Biochemist: A methionine midway along one helix of the target, Syntaxin 1B/2/3 from Vigna unguiculata, is surrounded by side chains from a helical minibinder.

The target sequence is MDKFFEDVEDVKEDMRSVEMLYRKLQEANEESKTAKAMKEIRARMDKDVELVLKHVKVVKGKLEVLERSNVANRSLPGCGPGSPADRTRTSVVSGLGKKLKDMMAIA

The starting binder is SSSDEEIKEEIFSILERIQSLLRQIARALKAGDFEKAQKALQSLIKAKRELIAAVQELDDDNEEFISIVKEIITKIAALIRVIQS

A model of the two together, with the target as the first chain:
Amino acid sequence: MDKFFEDVEDVKEDMRSVEMLYRKLQEANEESKTAKAMKEIRARMDKDVELVLKHVKVVKGKLEVLERSNVANRSLPGCGPGSPADRTRTSVVSGLGKKLKDMMAIA
Amino acid sequence: SSSDEEIKEEIFSILERIQSLLRQIARALKAGDFEKAQKALQSLIKAKRELIAAVQELDDDNEEFISIVKEIITKIAALIRVIQS
Repeated sequence: MDKFFEDVEDVKEDMRSVEMLYRKLQEANEESKTAKAMKEIRARMDKDVELVLKHVKVVKGKLEVLERSNVANRSLPGCGPGSPADRTRTSVVSGLGKKLKDMMAIA
Repeated sequence: SSSDEEIKEEIFSILERIQSLLRQIARALKAGDFEKAQKALQSLIKAKRELIAAVQELDDDNEEFISIVKEIITKIAALIRVIQS
């Protein structure tokens, strides 16, 4: 009779051990899914960051080209400082430059 | 802990919003719509700050998760500096 109750207590302990191992396995599985999801988000984020950088470089490069072209065009006949063409080009370049500077001043 | 799971869900939500904002900035810059780009950049800076705060609430037991999120924060901060340079 005493052996029977000892065997019952051993079974209860084994059942508690199995439950604990099952919970640990569930936690490890959930951590693995979370880590995979984070790595996928990081990979997508890297792509989006590269796309933004590409367009920033293009925008800055185009503004530089426009500024150089405006300076160069002032040497053309009828395009000197204050001419109608110069005023139009200067207004466009100045407007784009102000928008870019305003974006940079957000910080 | 159970509060860590709520914080991780918040972090995933913030990251999804950051991804949307990055795409909005990219599209706006491509289109030359600097007003939209500026507004999205302001929201991105705010979302980055929210992400930093959420990560700081996590228990140290989440070291690998925190490390990945911190790498993302560093990349976003570097991007913002490039945009503003």

Structural biologist: That is target M45. All structures and effects here come from prediction and may not reflect real binding. Mutated residues are the binder's, and the residues they touch are the target's. The reference is the best design so far.

Biochemist: Take I18L/A26S. I18 rests on M45, and A26 on L51 and V52. Is this a predicted improvement?

Structural biologist: No, roughly equal. L18 keeps M45, while S26 trades V52 for a hydrogen bond to H55. Both mutations roughly preserve size, which may explain the tolerance.

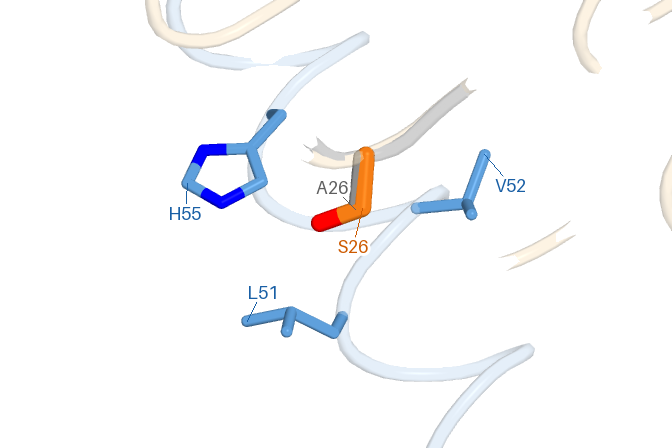
A26S beside target L51, V52 and H55, with the old side chain gray, the new one orange and target residues blue. In every panel, a dashed line is a polar contact in that particular model; only those that persist from model to model count as bonds in the text.

Biochemist: In L22E/F34Y/I68L, L22 touches D48, V49 and V52, F34 touches V59 and K99, and I68 touches M38. How should its predicted binding rank?

Structural biologist: Below the reference, with no reliable placement on the target. I suspect E22, which would put a negative charge against valines and beside acidic D48.

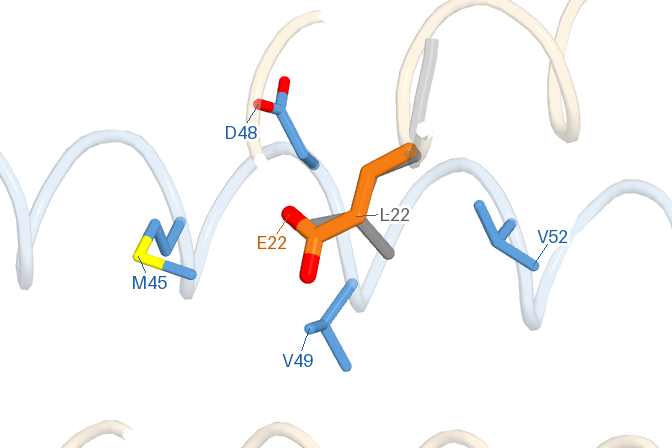
L22E with target M45, D48, V49 and V52.

Biochemist: Judge A26I/A37L/S85K. A26 sits against L51 and V52, A37 grazes M103, and S85 hydrogen-bonds to K60. Does predicted binding drop?

Structural biologist: Yes, it drops, and the docking becomes uncertain. Larger side chains may crowd the alanine sites, and K85 could repel K60.

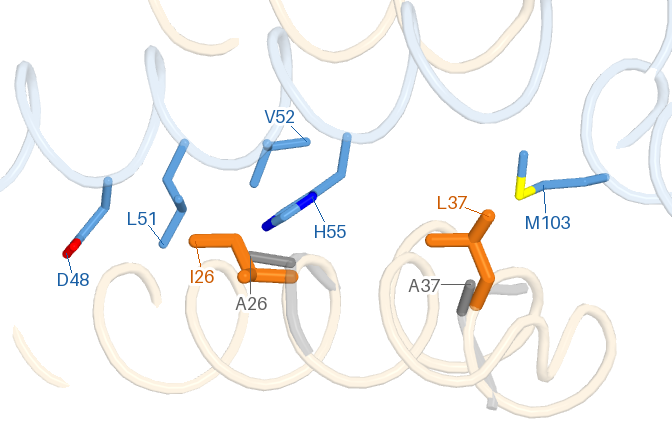
A26I/A37L laid onto the reference pose, near target L51, V52 and M103.

Biochemist: Consider R23K/L41P/L79N. R23 forms a salt bridge with D48, L41 meets I106, and L79 covers V49, V52 and L53. What is the expected impact on binding?

Structural biologist: Negative, most likely; no dependable complex emerges. Proline may disrupt the binder's second helix, and asparagine is a poor match for a hydrophobic patch.

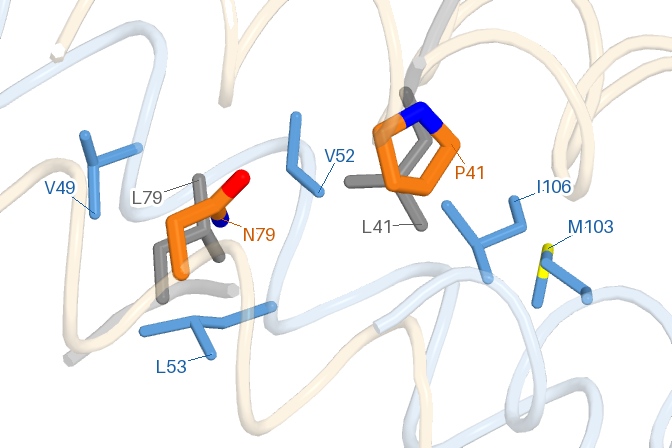
L79N/L41P laid onto the reference pose, near target V49, V52, L53 and I106.

Biochemist: With L41I/I83F, the old residues touch I106 and V52 respectively. Is it a stronger binder in the prediction?

Structural biologist: No, equivalent. I41 keeps I106, and F83 adds V56, M103 and M104. Binder V82 and S85 lose backbone hydrogen bonds to K60, perhaps offsetting that gain.

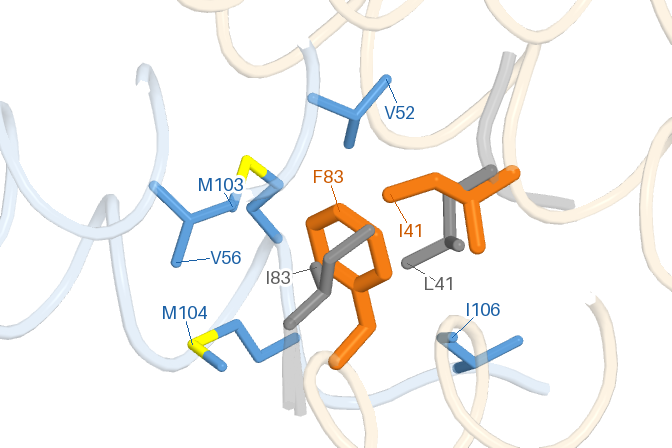
I83F/L41I with target V52, V56, M103, M104 and I106.

Biochemist: I18M/L22F/A26Y alters the residues against M45, against D48, V49 and V52, and against L51 and V52. Would it be expected to outcompete the reference?

Structural biologist: No, plausibly it would lose. Its position is unresolved, possibly because two aromatic rings overfill the space around V52.

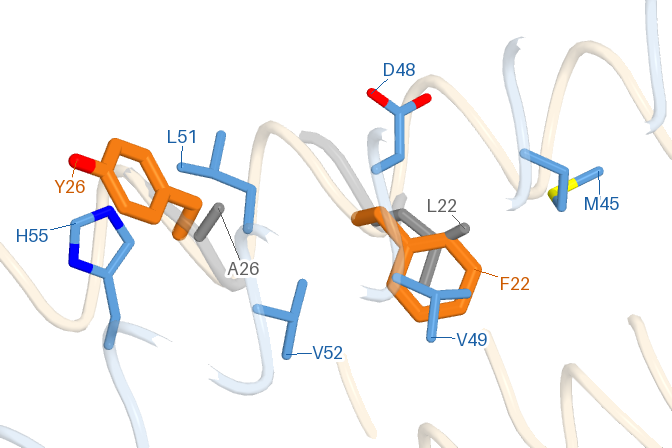
L22F/A26Y laid onto the reference pose, near target V49, L51, V52 and H55.

Biochemist: In K30E/Q38R, K30 lies against H55, while Q38 touches M103 and I106 and hydrogen-bonds to the D102 backbone. Is this a predicted improvement?

Structural biologist: Yes, a large one, and it becomes the reference. E30 and R38 keep the same partners, so the contacts don't explain the gain. Arginine might suit the acidic neighborhood of D102, but the mutations' effects aren't separated.

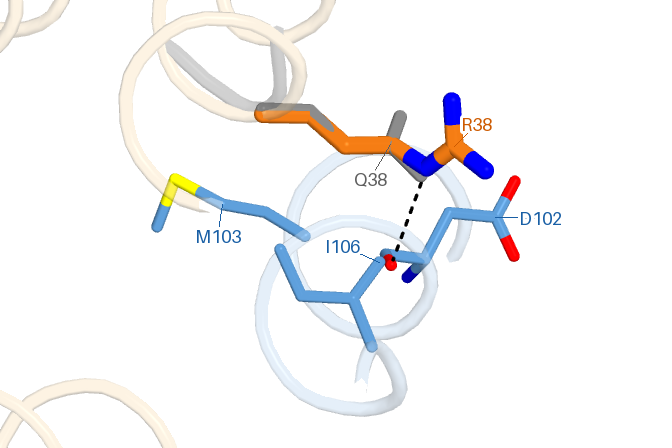
Q38R with target D102, M103 and I106.

Biochemist: What about Q19D/D61K/V82E? Q19 touches M45, D61 is in a loop without a steady partner, and V82 touches L53 and bonds to K60 through its backbone. Where does predicted binding rank?

Structural biologist: Above the reference, so all three mutations carry forward. D19 forms a salt bridge with R44, despite nearby D48, and binder E16 now pairs with R44 too. E82 adds a bridge to K60, while K61 stays unengaged. Matching the target's positive charges plausibly helps.

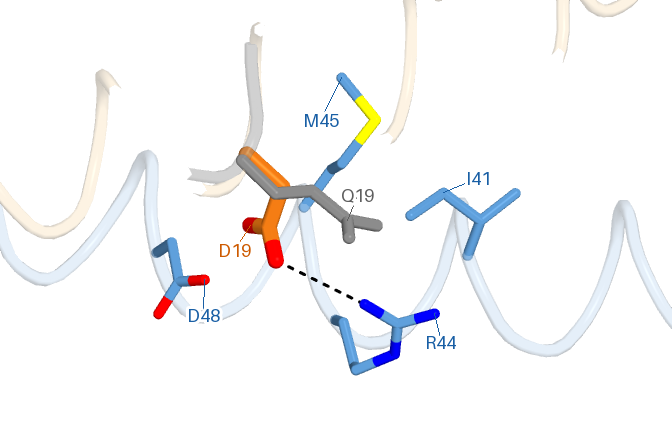
Q19D with target I41, R44, M45 and D48.

Biochemist: Judge F34N/R38K. F34 contacts V59 and K99, and R38 lies along D102, M103 and I106. Does predicted binding drop?

Structural biologist: No, it holds steady. N34 only brushes K99 and M103, while K38 retains M103 and I106. The ring at binder position 34 seems dispensable here.

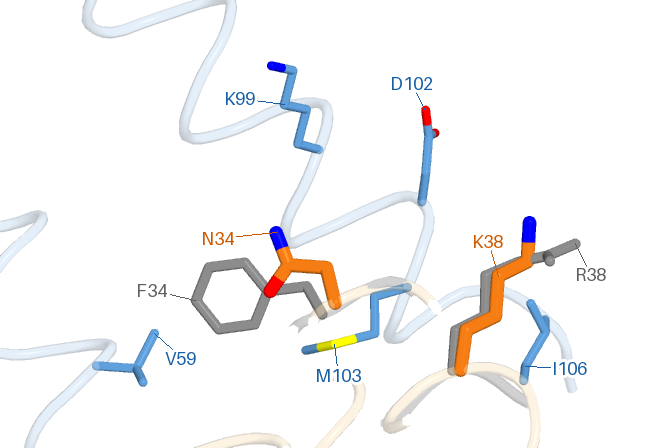
R38K/F34N with target V59, K99, D102, M103 and I106.

Biochemist: In E30D/R38H/R49K, E30 touches H55, R38 has those same partners, and R49 skims A107. What impact on binding is predicted?

Structural biologist: Negligible, most likely. D30 keeps H55, H38 touches M103 and hydrogen-bonds to its backbone, and K49 has no lasting contact. Binder position 38 apparently doesn't require a full positive charge.

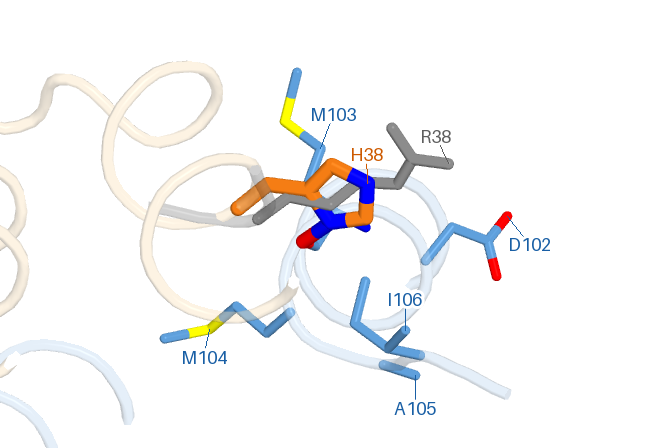
R38H with target D102, M103, M104 and I106.

Biochemist: Take E16D/D19A/L22Q. E16 and D19 both bridge to R44 and touch I41 and M45 respectively, while L22 meets D48, V49 and V52. Is it predicted to bind more strongly?

Structural biologist: No, far weaker, without a trustworthy pose. A19 cannot form a salt bridge, and Q22 would put a polar group against the valines, which may be the greater cost.

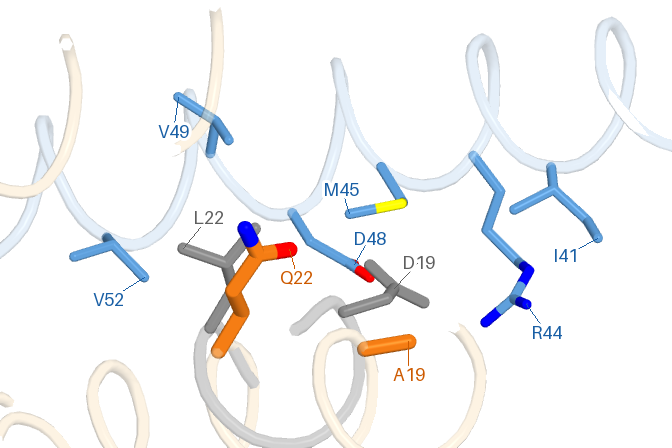
L22Q/D19A with target R44, M45, D48, V49 and V52.

Biochemist: In R38E/Q84E/S85A, R38 lines D102, M103 and I106, Q84 hydrogen-bonds to the M104 and I106 backbone, and S85 bonds to K60. Would it be expected to outcompete the reference?

Structural biologist: No, plausibly it would lose badly. E38 keeps M103 and I106 but leaves D102, E84 loses its hydrogen bonds, and A85 holds K60 only through its backbone. Lost bonds and repulsion near D102 could both contribute.

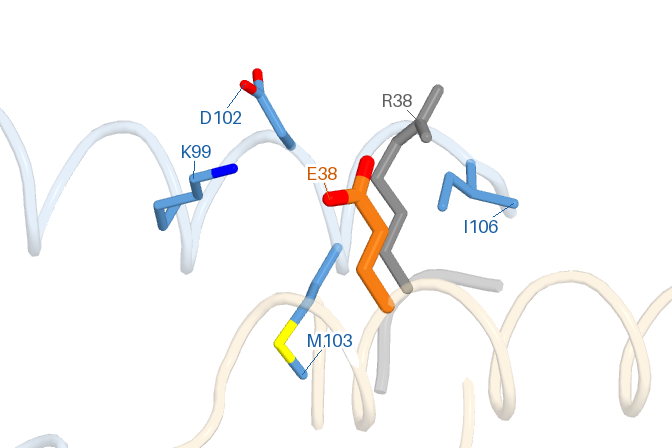
R38E with target K99, D102, M103 and I106.

Biochemist: Consider L15P/D19Q/E30K. L15 touches M38, I41 and M45, D19 meets R44 and M45, and E30 meets H55. Is this a predicted improvement?

Structural biologist: No, roughly equal. P15 retains only I41, Q19 hydrogen-bonds to D48, and K30 keeps H55. The bridges to R44 vanish, while binder E64 gains one to K39. Tolerating proline in a helix is surprising, but neither reverted acid looks essential.

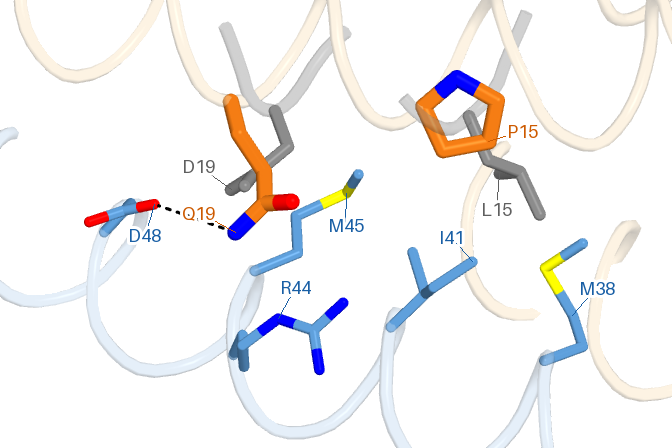
D19Q/L15P with target M38, I41, R44, M45 and D48.

Biochemist: In E16D/L29W/L79T, E16 meets I41 and R44, L29 touches H55, V56 and M103, and L79 covers V49, V52 and L53. How should predicted binding rank?

Structural biologist: Above the reference, which it replaces. W29 spans H55, V56, V59, L100 and M104. D16 keeps only the R44 bridge, and T79 only V49. Tryptophan filling the space between target helices is the likeliest reason, though it isn't tested alone.

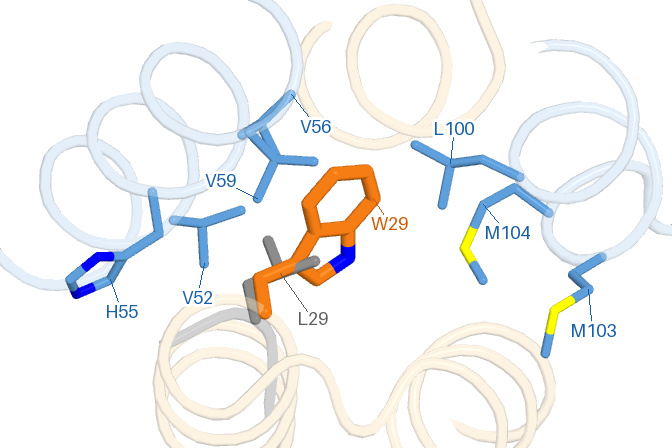
L29W with target H55, V56, V59, L100, M103 and M104.

Biochemist: Judge R23S/I83E/S85A. R23 pairs with D48 close to R44, I83 touches V52 and M104, and S85 hydrogen-bonds to K60. Does predicted binding drop?

Structural biologist: Yes, sharply, and the binder has no convincing placement. E83 would push charge into a hydrophobic patch, while the other mutations remove polar links, so any of them could matter.

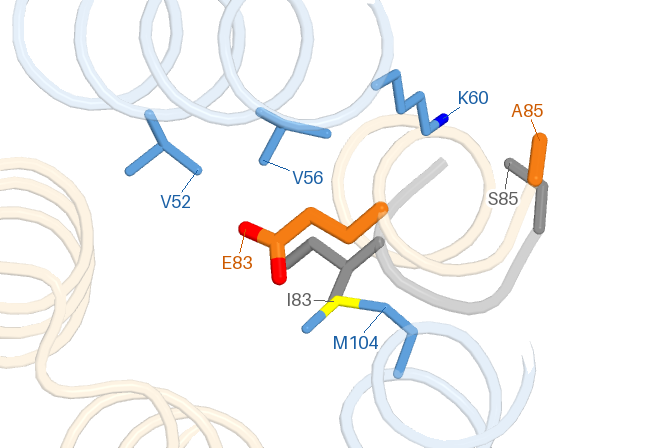
I83E/S85A with target V52, V56, K60 and M104.

Biochemist: In F65R/T79K/E82R, F65 rests on T34 and M38, T79 on V49, and E82 touches L53 and bridges to K60. What is the expected impact on binding?

Structural biologist: Strongly negative, most likely, with the arrangement left uncertain. R65 and K79 would bring charges onto largely nonpolar surfaces, and R82 would face the like charge of K60.

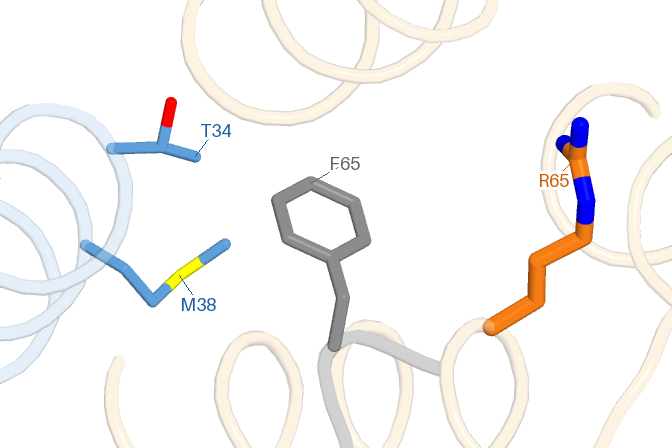
F65R laid onto the reference pose, near target T34 and M38.

Biochemist: Which design is best overall?

Structural biologist: The one carrying E16D/Q19D/L29W/K30E/Q38R/D61K/L79T/V82E. It is predicted to bind far better than the start, with a confidently modelled interface.

Its sequence is SSSDEEIKEEIFSILDRIDSLLRQIARAWEAGDFEKARKALQSLIKAKRELIAAVQELDDKNEEFISIVKEIITKIAATIREIQS

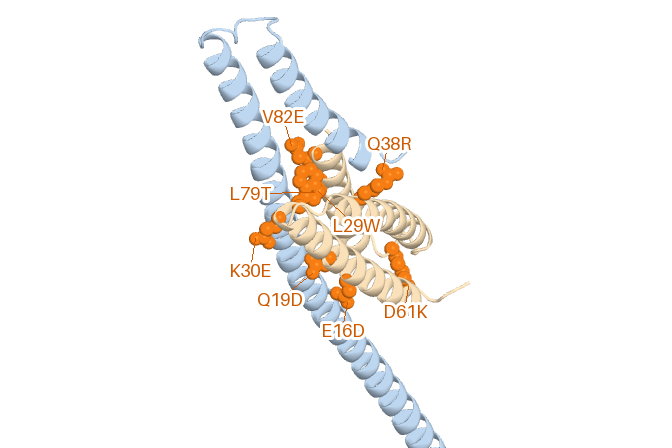
The final complex, with the target pale blue, the binder pale orange and side chains that differ from the start as orange spheres.

Biochemist: So what does this target want from a binder?

Structural biologist: The predictions favor a hydrophobic strip: binder F12 and F65 at target M38, I18 and I72 at M45, and L22 and I83 at V52. They favor a small residue at binder position 26 and tryptophan at 29, reaching toward target L100 and M104.

Around that strip, the favored design pairs binder D16 and D19 with target R44, R23 with D48, and E82 with K60, though the R44 bridges seem replaceable. Binder Q84 and S85 supply hydrogen bonds, and position 38 accepts arginine, lysine or histidine.

The predictions argue against polar or aromatic replacements for binder L22, bulk at 26, charge at 65, 79 or 83, and acids at 38 or 84. Each of those comes with other mutations, so the individual blame remains an inference.